# Mutating a nanobody against a Flavobacteriales monooxygenase

The target was an antibiotic biosynthesis monooxygenase from Flavobacteriales.

Target sequence: MITMQYTFAVPEGQKDAFEESWARVTEIYLHYSNSGGSRLWFEKSTGLYVALALWPSREAYDSREEHIPADNPELEKWGKAMTDTGYTLVEKRELIDRINLWK

Starting nanobody, numbered sequentially: QVQLQESGGGLVQPGGSLRLSCAASGSISSLSAVGWYRQAPGKQREQVATIISNGYIVYADSVKGRFTISRDNAKNTVYLQMNSLKPEDTAVYYCNARRYIGVYYRVHSWGQGTQVTVSS

Structure prediction before any mutation:
Amino acid sequence: MITMQYTFAVPEGQKDAFEESWARVTEIYLHYSNSGGSRLWFEKSTGLYVALALWPSREAYDSREEHIPADNPELEKWGKAMTDTGYTLVEKRELIDRINLWK
Amino acid sequence: QVQLQESGGGLVQPGGSLRLSCAASGSISSLSAVGWYRQAPGKQREQVATIISNGYIVYADSVKGRFTISRDNAKNTVYLQMNSLKPEDTAVYYCNARRYIGVYYRVHSWGQGTQVTVSS
Repeated sequence: MITMQYTFAVPEGQKDAFEESWARVTEIYLHYSNSGGSRLWFEKSTGLYVALALWPSREAYDSREEHIPADNPELEKWGKAMTDTGYTLVEKRELIDRINLWK
Repeated sequence: QVQLQESGGGLVQPGGSLRLSCAASGSISSLSAVGWYRQAPGKQREQVATIISNGYIVYADSVKGRFTISRDNAKNTVYLQMNSLKPEDTAVYYCNARRYIGVYYRVHSWGQGTQVTVSS
């Protein structure tokens, strides 16, 4: 199992739009792909968002798009909405899961 | 946006072979994915074969072992070798290229399609 970590900087005034668009995009990926789930955090000390996305394998991650219909207007809408917030990807990490004790 | 043009479709008997080509107007090595989709009348467009930017290849279960996707980056061309063709493979075949704007905004480019008909 692997975990993809994303760190986002979101412009002031765009946090609600970012959270909504991130959630809607993530739901589409959860519906169509073999994702293990995702969660979004806000880190008060930095003002940054952190997301973790769980994948059962590298192959599941690499093929995550291939089960989503190519003509998916909801993904196009919400992907664009997320980009329109003006967020910046500060960091992306690929983590290999070792021990999982989350409920 | 990259422009895509398919060729190589046609009429073939069951068990026959065809090779599809897709010429791209720009570099295919810079795309996040390139591949082939197909659509039969009254059905949704479905993924057939895709090459991801890291070299990983995904085939639909229905074509595994019969179809082979490849690319020639120098010619900006993607190929689909289709062997042991069945009537169920009859469809319009579309070349597809995909890239991201940011993390999640994906943009597809489509060719106009090439008809493949498998019939006796």

All structures and binding changes here were computed, and none was checked by measurement.

## Trial 1: R98E

R98, in the binder's CDR3, packed against target E65 and formed a salt bridge with E66. Predicted binding after R98E was far worse than that of the baseline, the starting design. No reliable pose emerged. Placing an acid beside two helical glutamates probably turned attraction into repulsion.

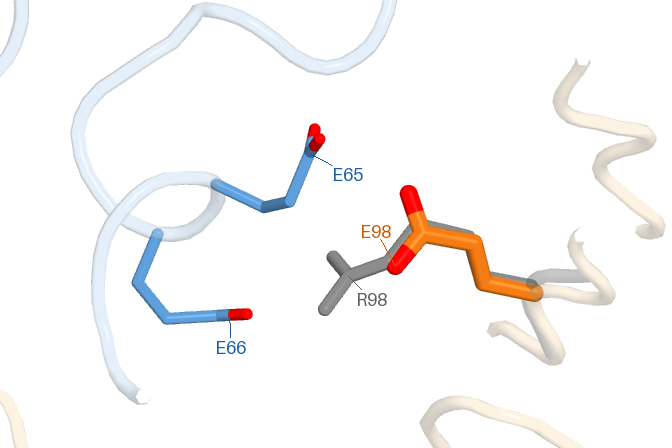
R98E overlaid on the baseline pose near target E65 and E66, with the old side chain gray, the new one orange and target residues blue. Throughout, dashed lines are the polar contacts of just the one model drawn; a bond that most other predictions lack is treated as absent in the text.

## Trial 2: R98Q

R98Q put a neutral amide in place of that same salt-bridging arginine. Predicted binding dropped sharply, and the complex was poorly defined. Glutamine would not repel the glutamates, so losing the arginine seemed damaging in itself.

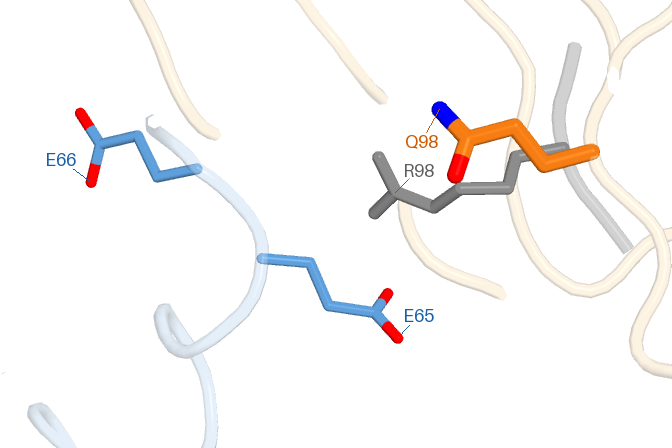
R98Q near target E65 and E66.

## Trial 3: R98N

R98N offered target E65 and E66 a shorter amide instead of the arginine. It was predicted to be highly detrimental, again without a dependable pose. All three replacements suggested a need for arginine's positive charge, its reach, or both.

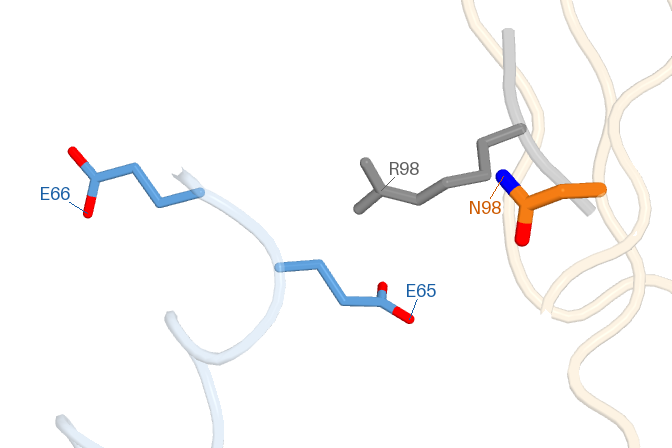
R98N near target E65 and E66.

## Trial 4: R106T

Binder R106, also in CDR3, formed a salt bridge with target E65, packed against I68 and L75, and hydrogen-bonded to the P69 backbone. R106T appeared very harmful to modelled binding. The nanobody's placement became uncertain, perhaps because short, neutral threonine replaced neither the charge nor the packing.

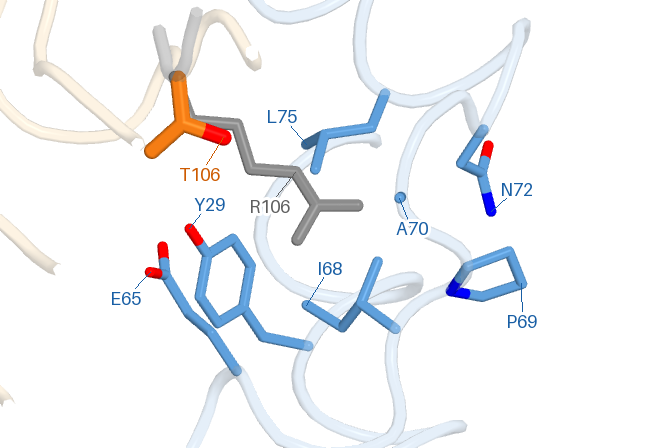
R106T near target E65, I68, P69 and L75.

## Trial 5: Y100V and G102W

In the binder's CDR3, Y100 packed against and hydrogen-bonded to target E65, while G102 only grazed Y87. Together, Y100V and G102W greatly reduced predicted affinity and left no convincing pose. Valine lacked the hydroxyl and tryptophan could have crowded the loop, but their effects could not be separated.

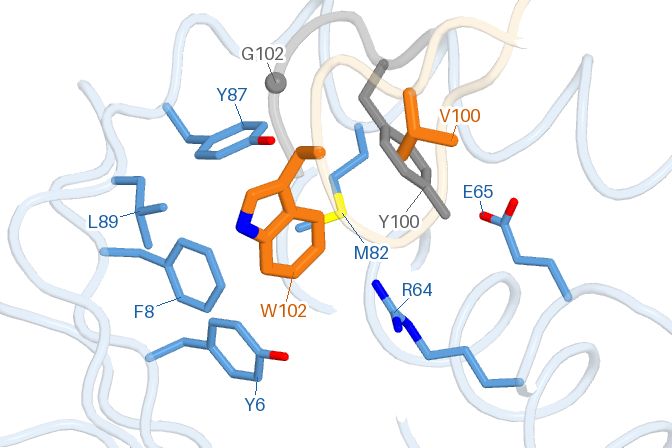
Y100V and G102W near target R64, E65 and Y87.

## Trial 6: R106K

R106K kept the positive charge of the arginine that contacted target E65, I68, P69 and L75. Predicted binding was far worse than the baseline's, with no trustworthy pose. Charge alone was apparently insufficient. In this background, arginine's broad guanidinium group may have served E65 and the P69 backbone at once.

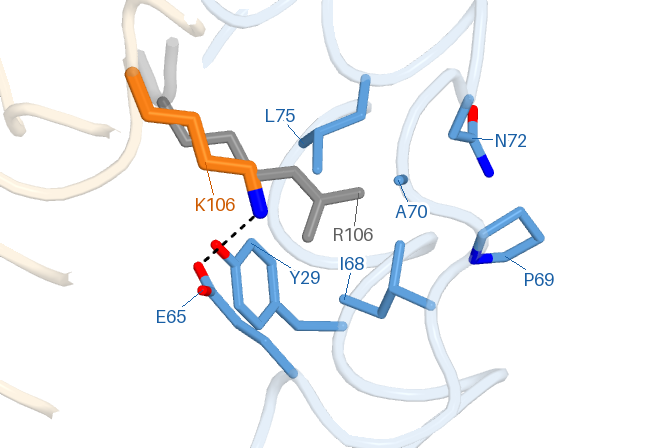
R106K near target E65, I68, P69 and L75.

## Trial 7: T50E and V103Y

Binder T50, in CDR2, packed against and hydrogen-bonded to target E66. V103, in CDR3, rested on target Y6, Y87 and L89, with a backbone hydrogen bond to Y87. With T50E and V103Y, computed binding fell steeply and no clear pose was found. An acid facing E66 or an oversized ring in valine's place could each have been responsible.

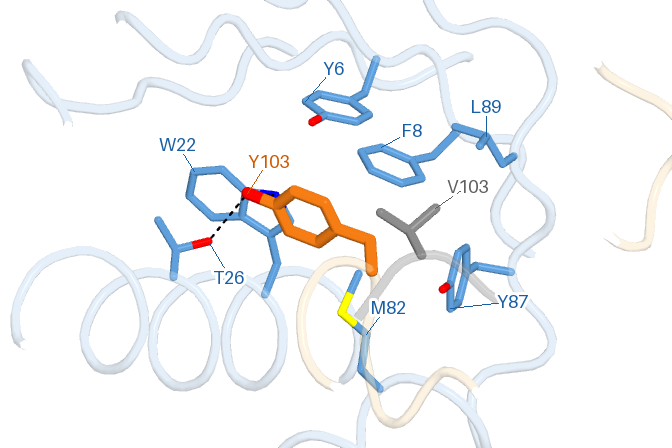
V103Y near target Y6, Y87 and L89.

## Trial 8: Y104D

Y104, in the binder's CDR3, lay against target V25, Y29 and M82. Y104D was predicted to be severely detrimental. The complex could not be modelled reliably, plausibly because a small, charged side chain suited this hydrophobic patch poorly.

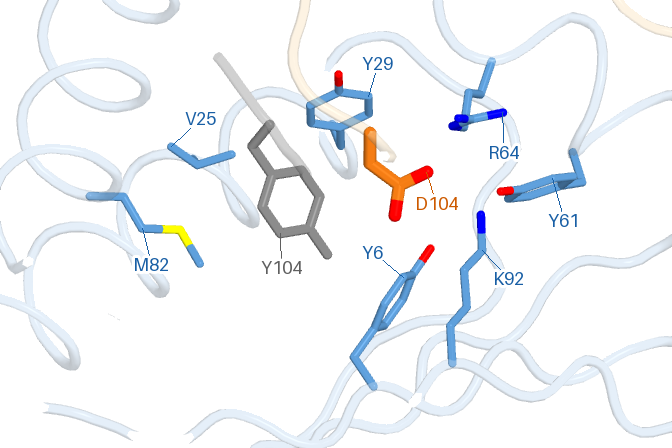
Y104D overlaid on the baseline pose near target V25, Y29 and M82.

## Trial 9: G102N and Y105G

Binder G102 had only marginal contact with target Y87, whereas Y105 lay along a target helix at G79, K80 and T83. G102N with Y105G appeared strongly unfavorable in the prediction, leaving the pose unresolved. Removing the ring was a likely cause, though glycine's flexibility at 102 may also have mattered.

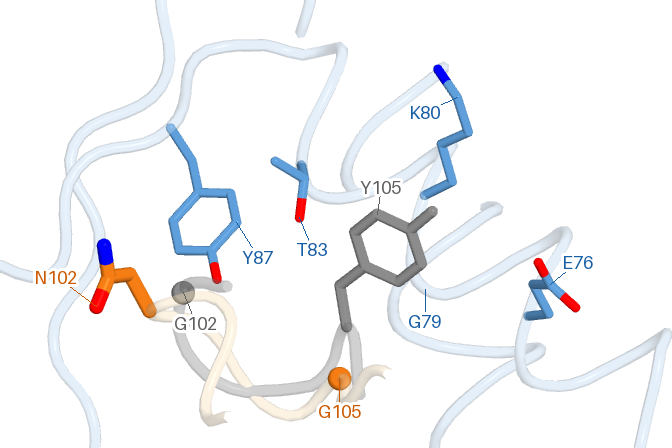
G102N and Y105G overlaid on the baseline pose near target G79, K80, T83 and Y87.

## Trial 10: Y56G and G102Y

Binder Y56, in CDR2, packed against target D62, and G102 sat at the edge of Y87. The Y56G/G102Y variant had much lower predicted affinity and no credible pose. Lost packing or a crowded CDR3 could explain this. Since G102 was never changed alone, its role remained open.

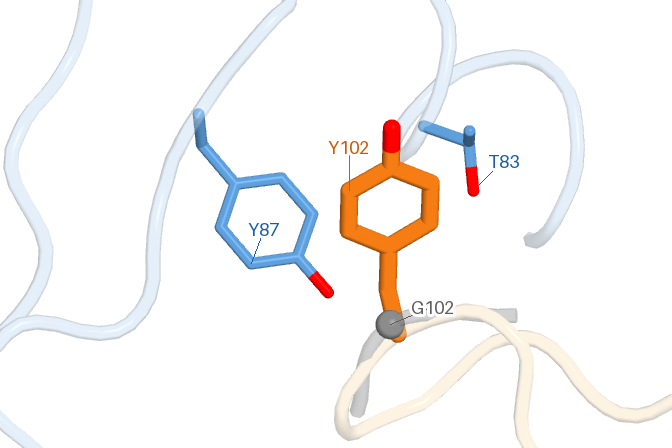
G102Y near target T83 and Y87.

## Trial 11: Y104I

Y104I put a branched hydrocarbon where the binder's tyrosine met target V25, Y29 and M82. Predicted binding was worse than the baseline's, and the pose was uncertain. The loss was milder than with aspartate, suggesting that hydrophobicity helped but the patch preferred a broad aromatic ring.

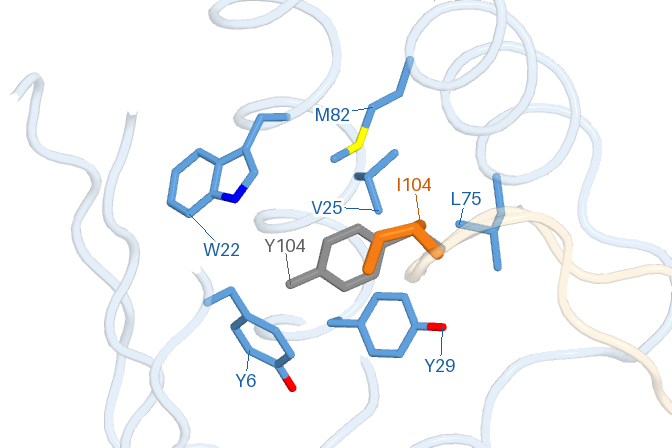
Y104I near target V25, Y29 and M82.

## Trial 12: Y100R and I101L

Binder Y100 hydrogen-bonded to and packed against target E65, and its CDR3 neighbor I101 brushed T83. With Y100R and I101L, predicted binding went up, and this became the baseline.

R100 formed a salt bridge with E65 despite sitting near the target's positive R64, while L101 still only brushed T83. Elsewhere, binder Q47 gained a hydrogen bond to E66, I52 packed against E66, and Y56 reached S63. Binder T50 lost its E66 contacts, and R98 stopped packing against E65. The new salt bridge was a plausible cause of the gain, but neither mutation was tested alone.

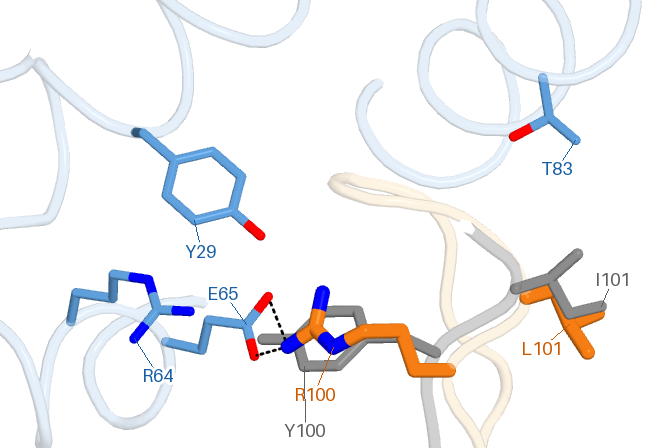
Y100R and I101L near target R64, E65 and T83.

## Trial 13: H108Y

H108, in the binder's CDR3, packed against A70 in a target loop. H108Y was predicted to be roughly neutral and was not kept. Tyrosine touched both A70 and D71, and framework W110 gained packing and a hydrogen bond with D71. The contacts did not explain why this brought no benefit.

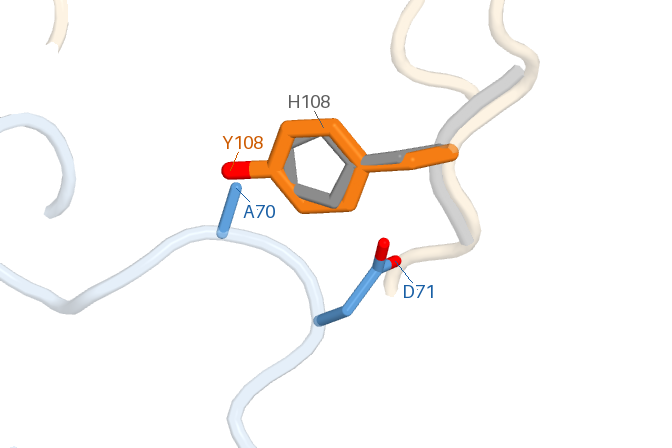
H108Y near target A70 and D71.

## Trial 14: R106L

In the current baseline, binder R106 formed a salt bridge with target E65 and packed against E65 and L75. R106L appeared highly beneficial to predicted binding and was carried forward.

Leucine kept only the E65 packing, while binder H108 and W110 gained contact with D71, including a hydrogen bond from W110. Similar D71 contacts had not helped in trial 13, so they hardly explained the gain. With R100 now pairing with E65, position 106 may have been free to trade a charge that was costly to bury for nonpolar packing. Threonine and lysine had been tried before R100 was present, so side chain and background could both account for the contrast.

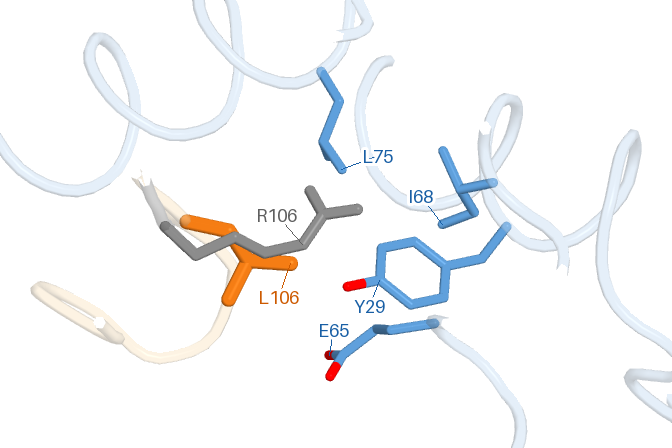
R106L near target Y29, E65, I68 and L75.

## Trial 15: I52L and L106F

Binder I52, in CDR2, packed against target E66, and L106 against E65. Combined, I52L and L106F reduced predicted affinity and were dropped.

L52 only skimmed D62 and E66, while F106 touched E65 and L75. Binder Y105 gained E76 but lost T83, H108 lost D71, and R98 lost a salt bridge it had been making with E65. Looser CDR2 packing or a CDR3 displaced by the larger ring could have been to blame.

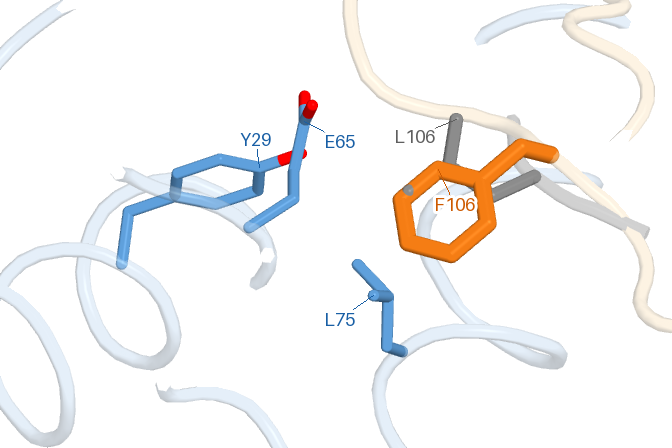
L106F near target Y29, E65 and L75.

## Trial 16: V58Y

V58, in the binder's CDR2, packed against target E66. Predicted binding after V58Y was on par with the baseline's, so valine stayed. Tyrosine touched the same glutamate, and its extra bulk apparently found no further partner.

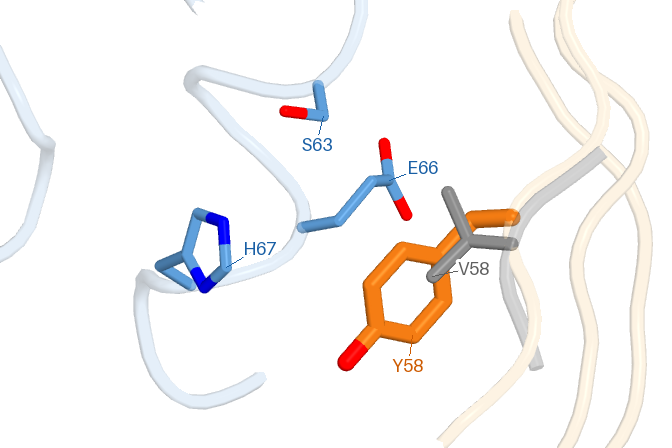
V58Y near target S63, E66 and H67.

## Trial 17: S32D

S32, in the binder's CDR1, had no consistent target contact. With S32D, predicted binding rose, and the mutation was kept.

D32 sat near the like-charged target E65, binder R98 lost its salt bridge to E65, and binder N54 gained a hydrogen bond to the D62 backbone. These contacts did not readily explain the gain, which may have come indirectly from repositioned loops.

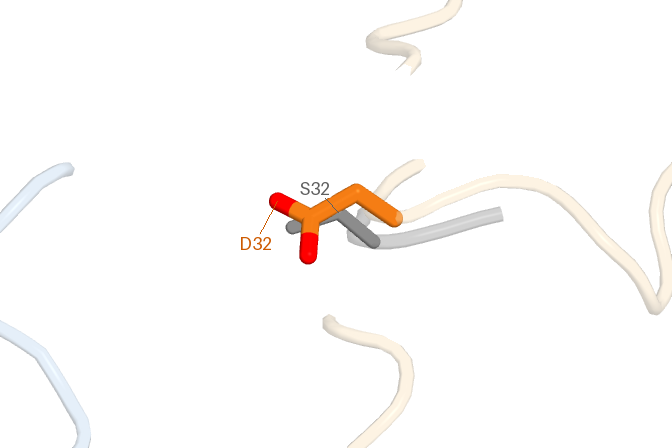
S32D, with no target residue close enough to be drawn.

## The final design and what the target wants

The best design carried S32D, Y100R, I101L and R106L. It had a confidently modelled interface and was predicted to bind far better than the start.

Final sequence: QVQLQESGGGLVQPGGSLRLSCAASGSISSLDAVGWYRQAPGKQREQVATIISNGYIVYADSVKGRFTISRDNAKNTVYLQMNSLKPEDTAVYYCNARRRLGVYYLVHSWGQGTQVTVSS

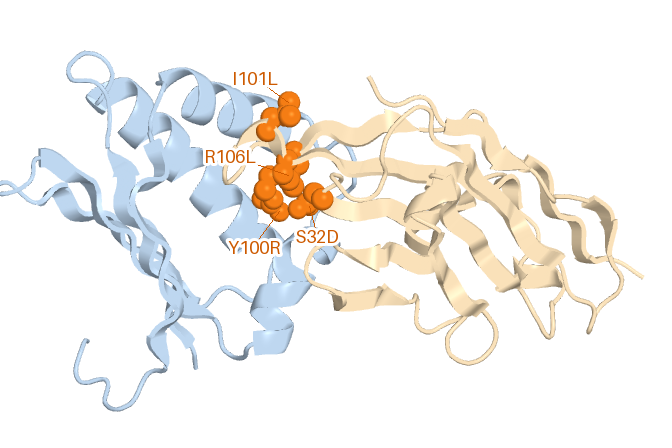
The final complex, with the target pale blue, the binder pale orange and the changed side chains as orange spheres.

The predictions favored a CDR3 that met the target's acidic pair with arginines, R98 to E66 and R100 to E65, although R100 only arrived together with L101. With those present, they favored leucine at 106. They also favored the aromatic Y104 on target V25, Y29 and M82.

Other binder contacts persisted without being tested individually: compact V103 against Y6 and Y87, Y105 along G79, K80 and T83, and I52 and Y56 on the helix bearing D62 and E66. Binder Y37, H108 and W110 covered the A70–D71 loop. Aspartate was favored at 32, for unclear reasons.

The predictions argued against acids or neutral amides at 98, aspartate or isoleucine at 104, and threonine or lysine at 106 in the starting background. Every pair that replaced G102 also fared badly, and a tyrosine at 58 or 108 offered no clear gain.